A binder for this site has to cover a largely helical surface where nonpolar and aromatic side chains lie among polar and charged ones, so it must bury the former without leaving the latter short of partners. The target was the EKC/KEOPS complex subunit Tprkb-like protein from Homosclerophorida, possibly a single domain of it. All structures and binding effects described here were predicted, and none was measured.

Target sequence: MRLRPAMDERYGLFALDLFPSVYTGMALFTQVTNASELRSLIMEGALSAALLRPQLVLDPFQLLASANKAVHGLMNESMKTKTVHTEIIFNLSPSNNISESFKKFGISDDSQEVLLAVIDDRNATSLRAACDQVKGKLVHLDSLTDLADVPLVKNLYKVPQDELAISSLLYAVVSRMATKEAMK

The starting minibinder, two helices joined by an acidic loop: MTEEEQKEIRKELKKVLQNFLKQLRKLIKRFDGDGDDDDDPITEEEFEEKAELLLEMFILIIRYIMR

Here is the predicted structure of the unmutated complex.
């Protein structure tokens, strides 16, 4: 009997609360040298993943909430974008403008930090494949705390500057992104 | 958990609930056709989907705060 290798603890694999058999795989990279190549692979369809600026993500929960909403849209045939991974980027954004959402939250050709997310199975099959394409240093997801640009997050999500401990900020951000359709 | 931590959790729960109720009220207005000029009206099927998602996202946030 062949046992499956233990997943590196630096990866994150989180079951979706709304869809318990579906997972979001997450990996954080620094010192990335091939962001331009990664973006080309996405456009060619050779890589299926969300590639995000970690400076705008306070905690994996923020991304997981976006992923739950994306898969909900997929299952109800109500997505605003073409793929579940582009939908994650769109749902993370406080804007209802798709192009603005991709520009603000997606990586650029010169990005050196990349937060990678995939919709995955319980074995992290897609996460492992996507991570193999990244030329950079895999770091623990706890490093999001160090990379997050809190003032920028407050400005983007329109959270008052005098508000709050970081945990209170996270809840405010997730509430705003989760309900943005009602706000338009 | 300390008394101060419990008080802060209750404060956060109240904020999330207040936002949920605000968004649900807006959604009901769109379904009834009473929404603002900027809000498109929605069908019964669209309301059901959006309301279900709103509720599930609210529960997800509450569970995270209480973890």
């Amino acid at each position: 009997m062949r046992l499956r290798p233990a997943m590196d603890e630096r990866y994150g694999l989180f079951a979706l609360d709304l869809f318990p058999s579906v997972y979001t795989g997450m990996a954080l990279f620094t010192q990335v040298t091939n962001a331009s190549e990664l973006r080309s692979l996405i456009m060619e369809g050779a890589l299926s993943a969300a590639l995000l600026r970690p400076q705008l993500v306070l905690d994996p929960f923020q991304l997981l909430a976006s992923a739950n909403k994306a898969v909900h849209g997929l299952m109800n045939e109500s997505m605003k974008t073409k793929t579940v991974h582009t939908e994650i980027i769109f749902n993370l954004s406080p804007s209802n403008n798709i192009s603005e959402s991709f520009k603000k939250f997606g990586i650029s050709d010169d990005s050196q930090e990349v937060l990678l997310a995939v919709i995955d199975d319980r074995n992290a099959t897609s996460l492992r494949a996507a991570c193999d394409q990244v030329k950079g240093k895999l770091v623990h997801l706890d490093s999001l705390t160090d990379l997050a640009d809190v003032p920028l997050v407050k400005n983007l999500y329109k959270v008052p500057q005098d508000e709050l401990a970081i945990s209170s900020l996270l809840y405010a951000v997730v509430s705003r992104m989760a309900t943005k359709e009602a706000m338009k | 958990m300390t008394e101060e931590e419990q008080k802060e959790i209750r404060k956060e729960l109240k904020k999330v609930l207040q936002n949920f109720l605000k968004q649900l009220r807006k959604l009901i207005k769109r379904f009834d056709g009473d929404g603002d000029d900027d809000d498109d009206p929605i069908t019964e099927e669209e309301f059901e989907e959006k309301a279900e998602l709103l509720l599930e996202m609210f529960i997800l946030i509450i569970r995270y705060i209480m973890r």

Each candidate was compared with its parent, the best design up to that point. Edited positions always belong to the binder.

The first candidate combined Lys15Arg, Glu52Ser and Leu60Ala, and it ranked far worse. In the parent, Lys15 on helix 1 only grazed the target's Glu163. On helix 2, Glu52 hydrogen-bonded to the target's His72, and Leu60 lay against its Asp17, Phe61 and Asn68. The candidate could not be placed reliably on the target. Shortening both helix 2 side chains plausibly cost a polar anchor and left a cavity, but no single edit could be blamed.

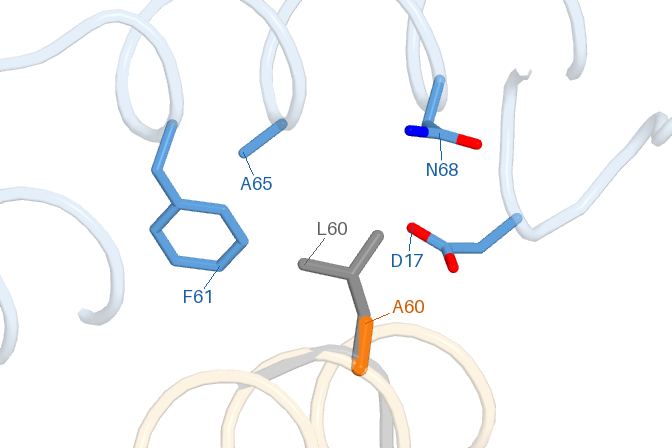
Leu60Ala, laid onto the parent's pose near the target's Asp17, Phe61, Ala65 and Asn68, with the old side chain gray, the new one orange and target residues blue. Only one of the repeated predictions is pictured each time, with dashes for its possible hydrogen bonds; only those that persist from model to model count as bonds in the text.

Glu49Ile, made alone, was computed to be favorable. The glutamate on helix 2 had rested on the target's Asn76 and hydrogen-bonded to its Ser78. Isoleucine kept the Asn76 contact and gave up the bond, which suggests that nonpolar packing was worth more here than a hydrogen bond that required partly desolvating a carboxylate. This candidate became the parent.

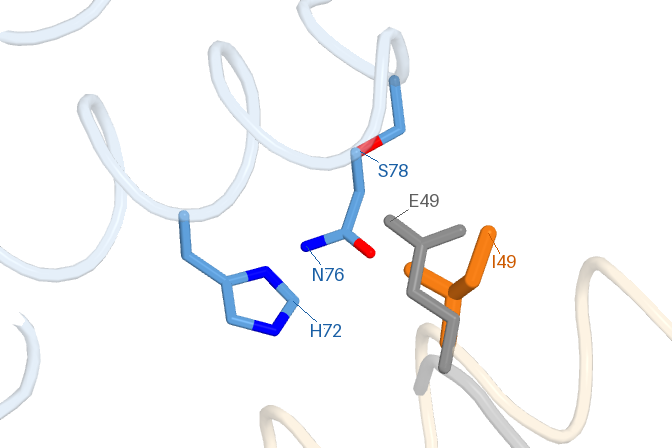
Glu49Ile beside the target's His72, Asn76 and Ser78.

With Arg30Lys, Glu52Asp and Tyr64His, the next candidate ranked about level with the parent, which stayed. Arg30 on helix 1 had skimmed the target's Glu181 and Ala182, whereas lysine hydrogen-bonded to the Glu181 backbone. Asp52 preserved the bond to His72. Near the end of helix 2, Tyr64 had bonded to the target's Asp59 and packed against its Phe61, Leu170 and Tyr171. The smaller histidine lost Asp59 and Leu170 but stayed against both aromatic rings and hydrogen-bonded to Tyr171, so gains and losses may have cancelled.

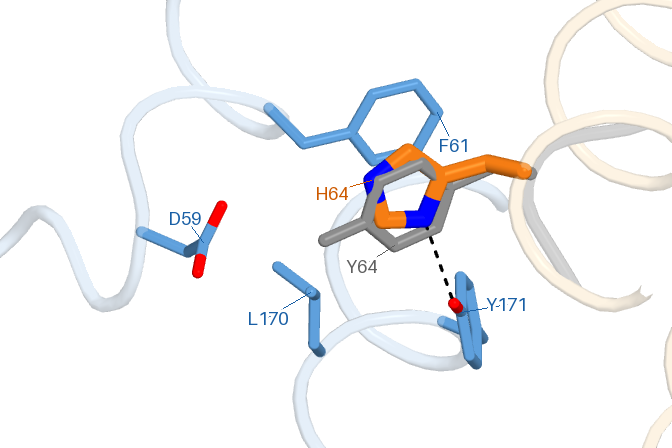
Tyr64His among the target's Asp59, Phe61, Leu170 and Tyr171.

Arg30Ala, Glu56Lys and Tyr64His together were expected to hurt, and were not kept. Ala30 had no lasting contact with the target. Lys56 on helix 2 leaned on the target's Leu18 as the glutamate had, and His64 again sat against Phe61 and Tyr171, bonding to the latter. Elsewhere, the binder's Leu60 gained the target's Ala65, while its Glu12 slipped off Tyr171. Losing the long side chain at position 30 may have mattered, though the contacts did not settle it.

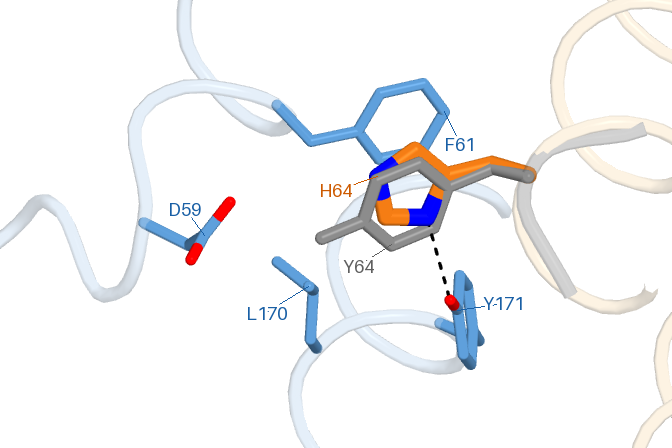
Tyr64His with the target's Asp59, Phe61, Leu170 and Tyr171.

A candidate carrying Gln23Tyr, Asp39Thr and Met57Thr was computed to be strongly unfavorable and was dropped. Gln23 on helix 1 had packed against the target's Thr179 and Met183, the loop's Asp39 had brushed its Met183 and Lys184, and Met57 on helix 2 had lain across its Ala65 and Ala178. No dependable binding pose emerged. Tyrosine may have been too bulky, or the short, polar threonine unable to fill the space that methionine occupied over those alanines.

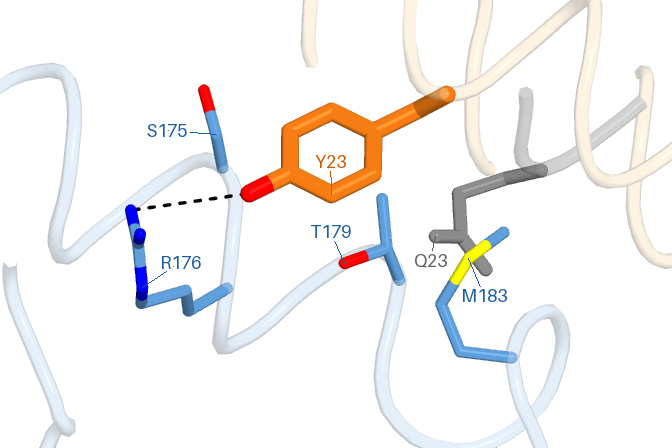
Gln23Tyr near the target's Ser175, Arg176, Thr179 and Met183.

Next came Glu8Leu, Glu12Lys and Arg30Phe, which ranked far below the parent and were discarded. Glu8 and Arg30 had been marginal contacts, but Glu12, early in helix 1, had hydrogen-bonded to the target's Ser168 and packed against it and Tyr171. Replacing that acceptor with a positively charged donor was a reasonable suspect. With the complex too uncertain to read, the two new hydrophobic residues could not be cleared either.

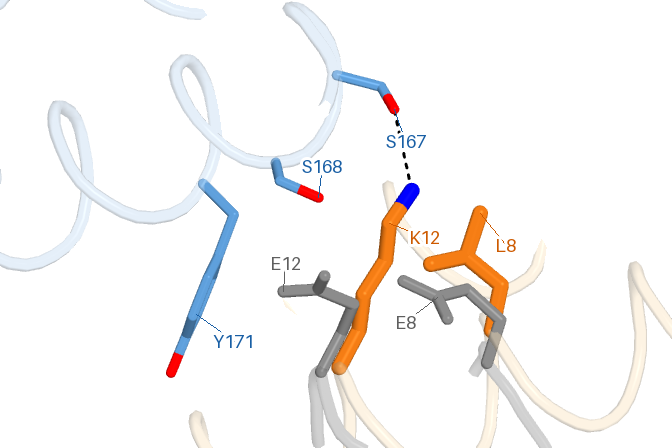
Glu12Lys and Glu8Leu near the target's Ser167, Ser168 and Tyr171.

The set Arg30Val, Asp39Trp and Glu52Ser was expected to hurt badly, so the parent stayed. Again no convincing pose was found. Valine and tryptophan replaced charged residues that had lightly touched the target's stretch from Glu181 to Lys184, and serine was probably too short to reach His72. Both candidates containing Glu52Ser had now fallen sharply, while Glu52Asp had been tolerated. That pointed toward a need for a carboxylate, although serine was never tried alone.

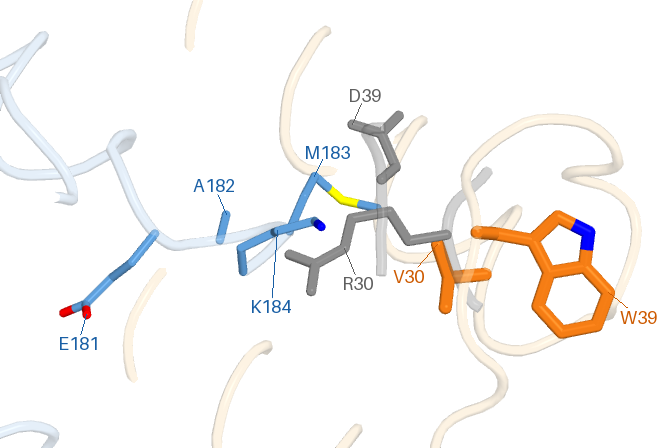
Arg30Val and Asp39Trp beside the target's Glu181, Ala182, Met183 and Lys184.

Lys15His, Asn19Ile and Tyr64His ranked better, and all were carried forward. In this parent, Lys15 formed a salt bridge with the target's Glu163. Histidine hydrogen-bonded to that residue instead, and packed against it, Ile166 and Ser167. A turn along helix 1, Asn19 had bonded to the target's Thr179, whereas isoleucine settled on its Ser175. His64 repeated its contacts with Phe61 and Tyr171, and the binder's Glu12 shifted toward Ser167 while bonding to the Ser168 backbone. Since His64 had also appeared in level and worse candidates, better packing along helix 1 was the likelier explanation, but nothing isolated it.

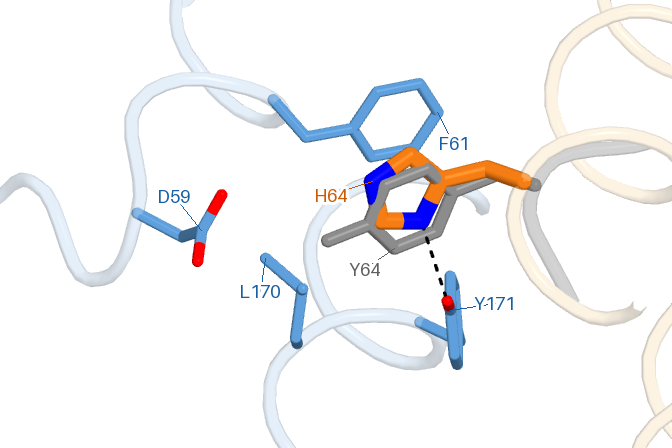
Tyr64His next to the target's Asp59, Phe61, Leu170 and Tyr171.

The combination of Glu12His, Arg30Lys and Lys50Gln was computed to be unfavorable and was not adopted. His12 bonded to Ser168 and touched Tyr171, but lacked the glutamate's hold on Ser167. The binder's His15 also lost Ile166, and its Phe20 lost Ala178. Lys30 bonded to the Glu181 backbone, and Gln50 on helix 2 removed a positive charge close to the target's Lys80. Those changes looked harmless, so the likelier cause was a loosening of helix 1 once Glu12 was gone.

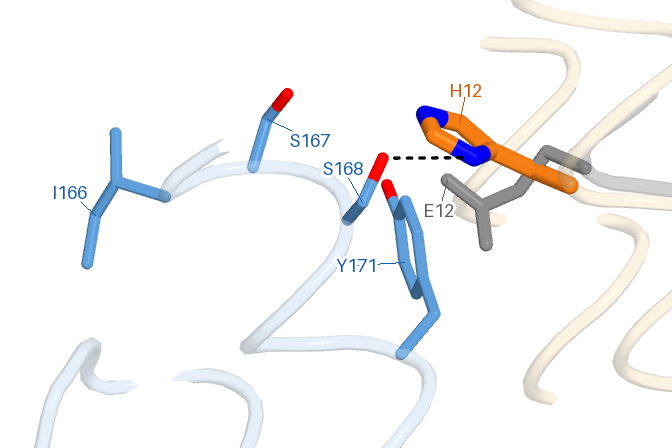
Glu12His by the target's Ile166, Ser167, Ser168 and Tyr171.

Arg63Lys on its own left the ranking essentially unchanged, and the parent was retained. Neither side chain at this helix 2 position made steady contact with the target, and the charge stayed the same.

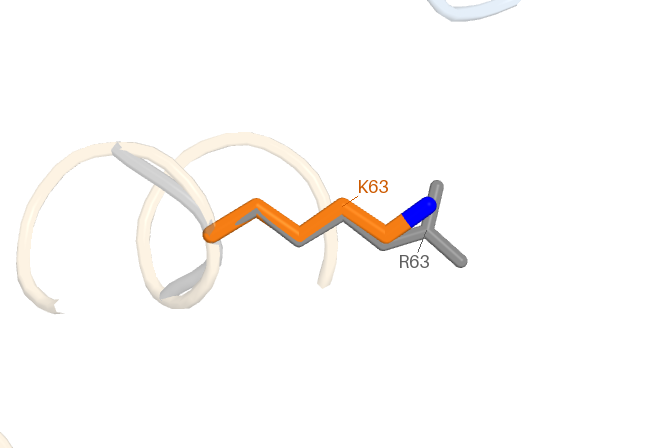
Arg63Lys, with no target residue close enough to be drawn.

Gln23Ala, Lys50Gln and Met66Phe were expected to help, and this candidate became the parent. Gln23 had been lying against the target's Thr179 and Ala182, while alanine met Thr179 and Met183. The binder's Lys22 and Lys26 also came onto Met183, and its Leu27 onto Ala182, as though the smaller residue let helix 1 sit closer. That would fit the earlier poor result with tyrosine. Gln50 removed the likely repulsion from Lys80 and just brushed Glu181 and Ala182, and position 66 stayed clear of the target before and after. The credit could not be divided, particularly as Gln50 had also been part of a worse candidate.

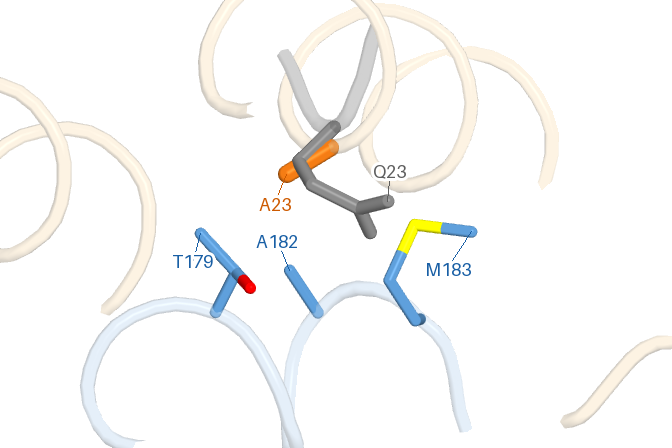
Gln23Ala facing the target's Thr179, Ala182 and Met183.

Tried singly, Glu52Asp was computed to be neutral and was not kept. The shorter acid still hydrogen-bonded to His72, and the binder's Ile49 picked up the target's Ser78. Either length of carboxylate apparently served.

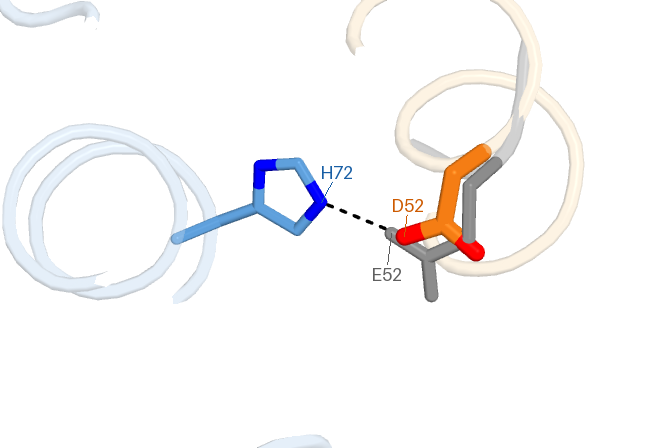
Glu52Asp opposite the target's His72.

Gln18Lys, Leu27Ala and Arg30Lys, all on helix 1, ranked about the same as the parent, which stood. Position 18 had no regular partner either way, and Ala27 lost the leucine's contact with Ala182. Arg30 by now bonded to the backbone of Glu181 and Ala182, and lysine did likewise while adding Lys184. The binder's Gln50 gained Ala182 as its Leu54 lost it, and its Asp40 lost a salt bridge to Lys184. This edge of the site seemed able to trade contacts at little net cost.

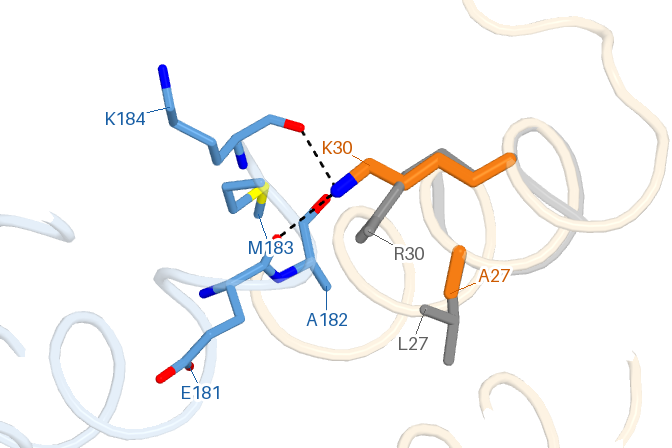
Arg30Lys and Leu27Ala near the target's Glu181, Ala182, Met183 and Lys184.

Glu56Lys alone was expected neither to help nor to hurt, leaving the parent in place. Both residues packed against Leu18, presumably through their methylene groups, so the sign of the charge seemed unimportant. This also made Glu56Lys a less likely cause of the earlier decline that included Arg30Ala.

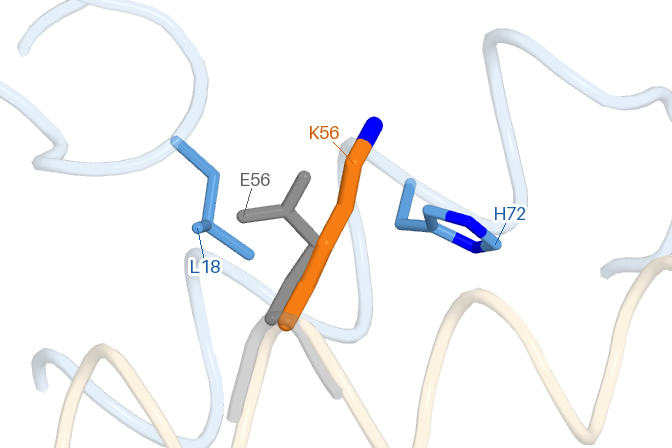
Glu56Lys near the target's Leu18 and His72.

Asp34Thr, Asp36Gly and Glu56Lys made no clear difference to the ranking and were not carried forward. The loop positions had no steady target contact before or after, and Lys56 stayed on Leu18. The binder's Arg30 gained a bond to the Lys184 backbone, while its His64 lost a backbone hydrogen bond to Tyr171.

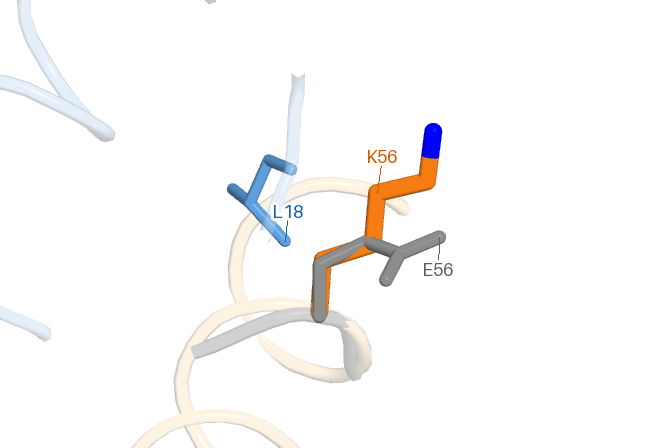
Glu56Lys against the target's Leu18.

The best design overall carried Lys15His, Asn19Ile, Gln23Ala, Glu49Ile, Lys50Gln, Tyr64His and Met66Phe. It ranked far better than the start, and its interface was predicted with confidence.

Final sequence: MTEEEQKEIRKELKHVLQIFLKALRKLIKRFDGDGDDDDDPITEEEFEIQAELLLEMFILIIRHIFR

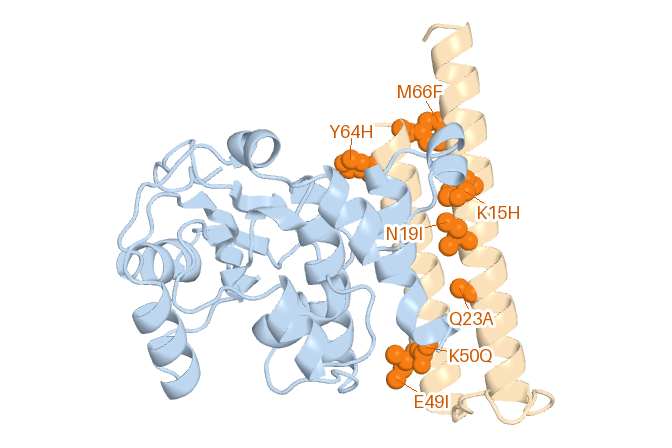
The whole final complex, with the target pale blue, the binder pale orange and side chains that differ from the start as orange spheres.

The predictions favored a nonpolar core on binder helix 2, with Leu53, Leu54, Met57, Leu60, Ile61 and Ile65 covering the target's surface around Phe61, Ala65, Lys69, Tyr171, Val174, Ala178 and Thr179, and His64 against Phe61 and Tyr171. At its edge, they favored isoleucine at position 49 against Asn76, the only gain traced to a single edit, and either acid at 52 for His72. Along helix 1, with evidence only from grouped edits, they favored glutamate at 12 for Ser167 and Ser168, histidine at 15 by Glu163, isoleucine at 19 over Ser175, a small residue at 23 against Thr179 and Met183, and arginine or lysine at 30 for the backbone around Glu181. Positions 18, 34, 36, 56 and 63 tolerated the changes tried. The changes to avoid, again inferred from combinations, were shrinking Met57 or Leu60, removing the acids at 12 or 52, adding bulk at 23, and putting nonpolar side chains at 30.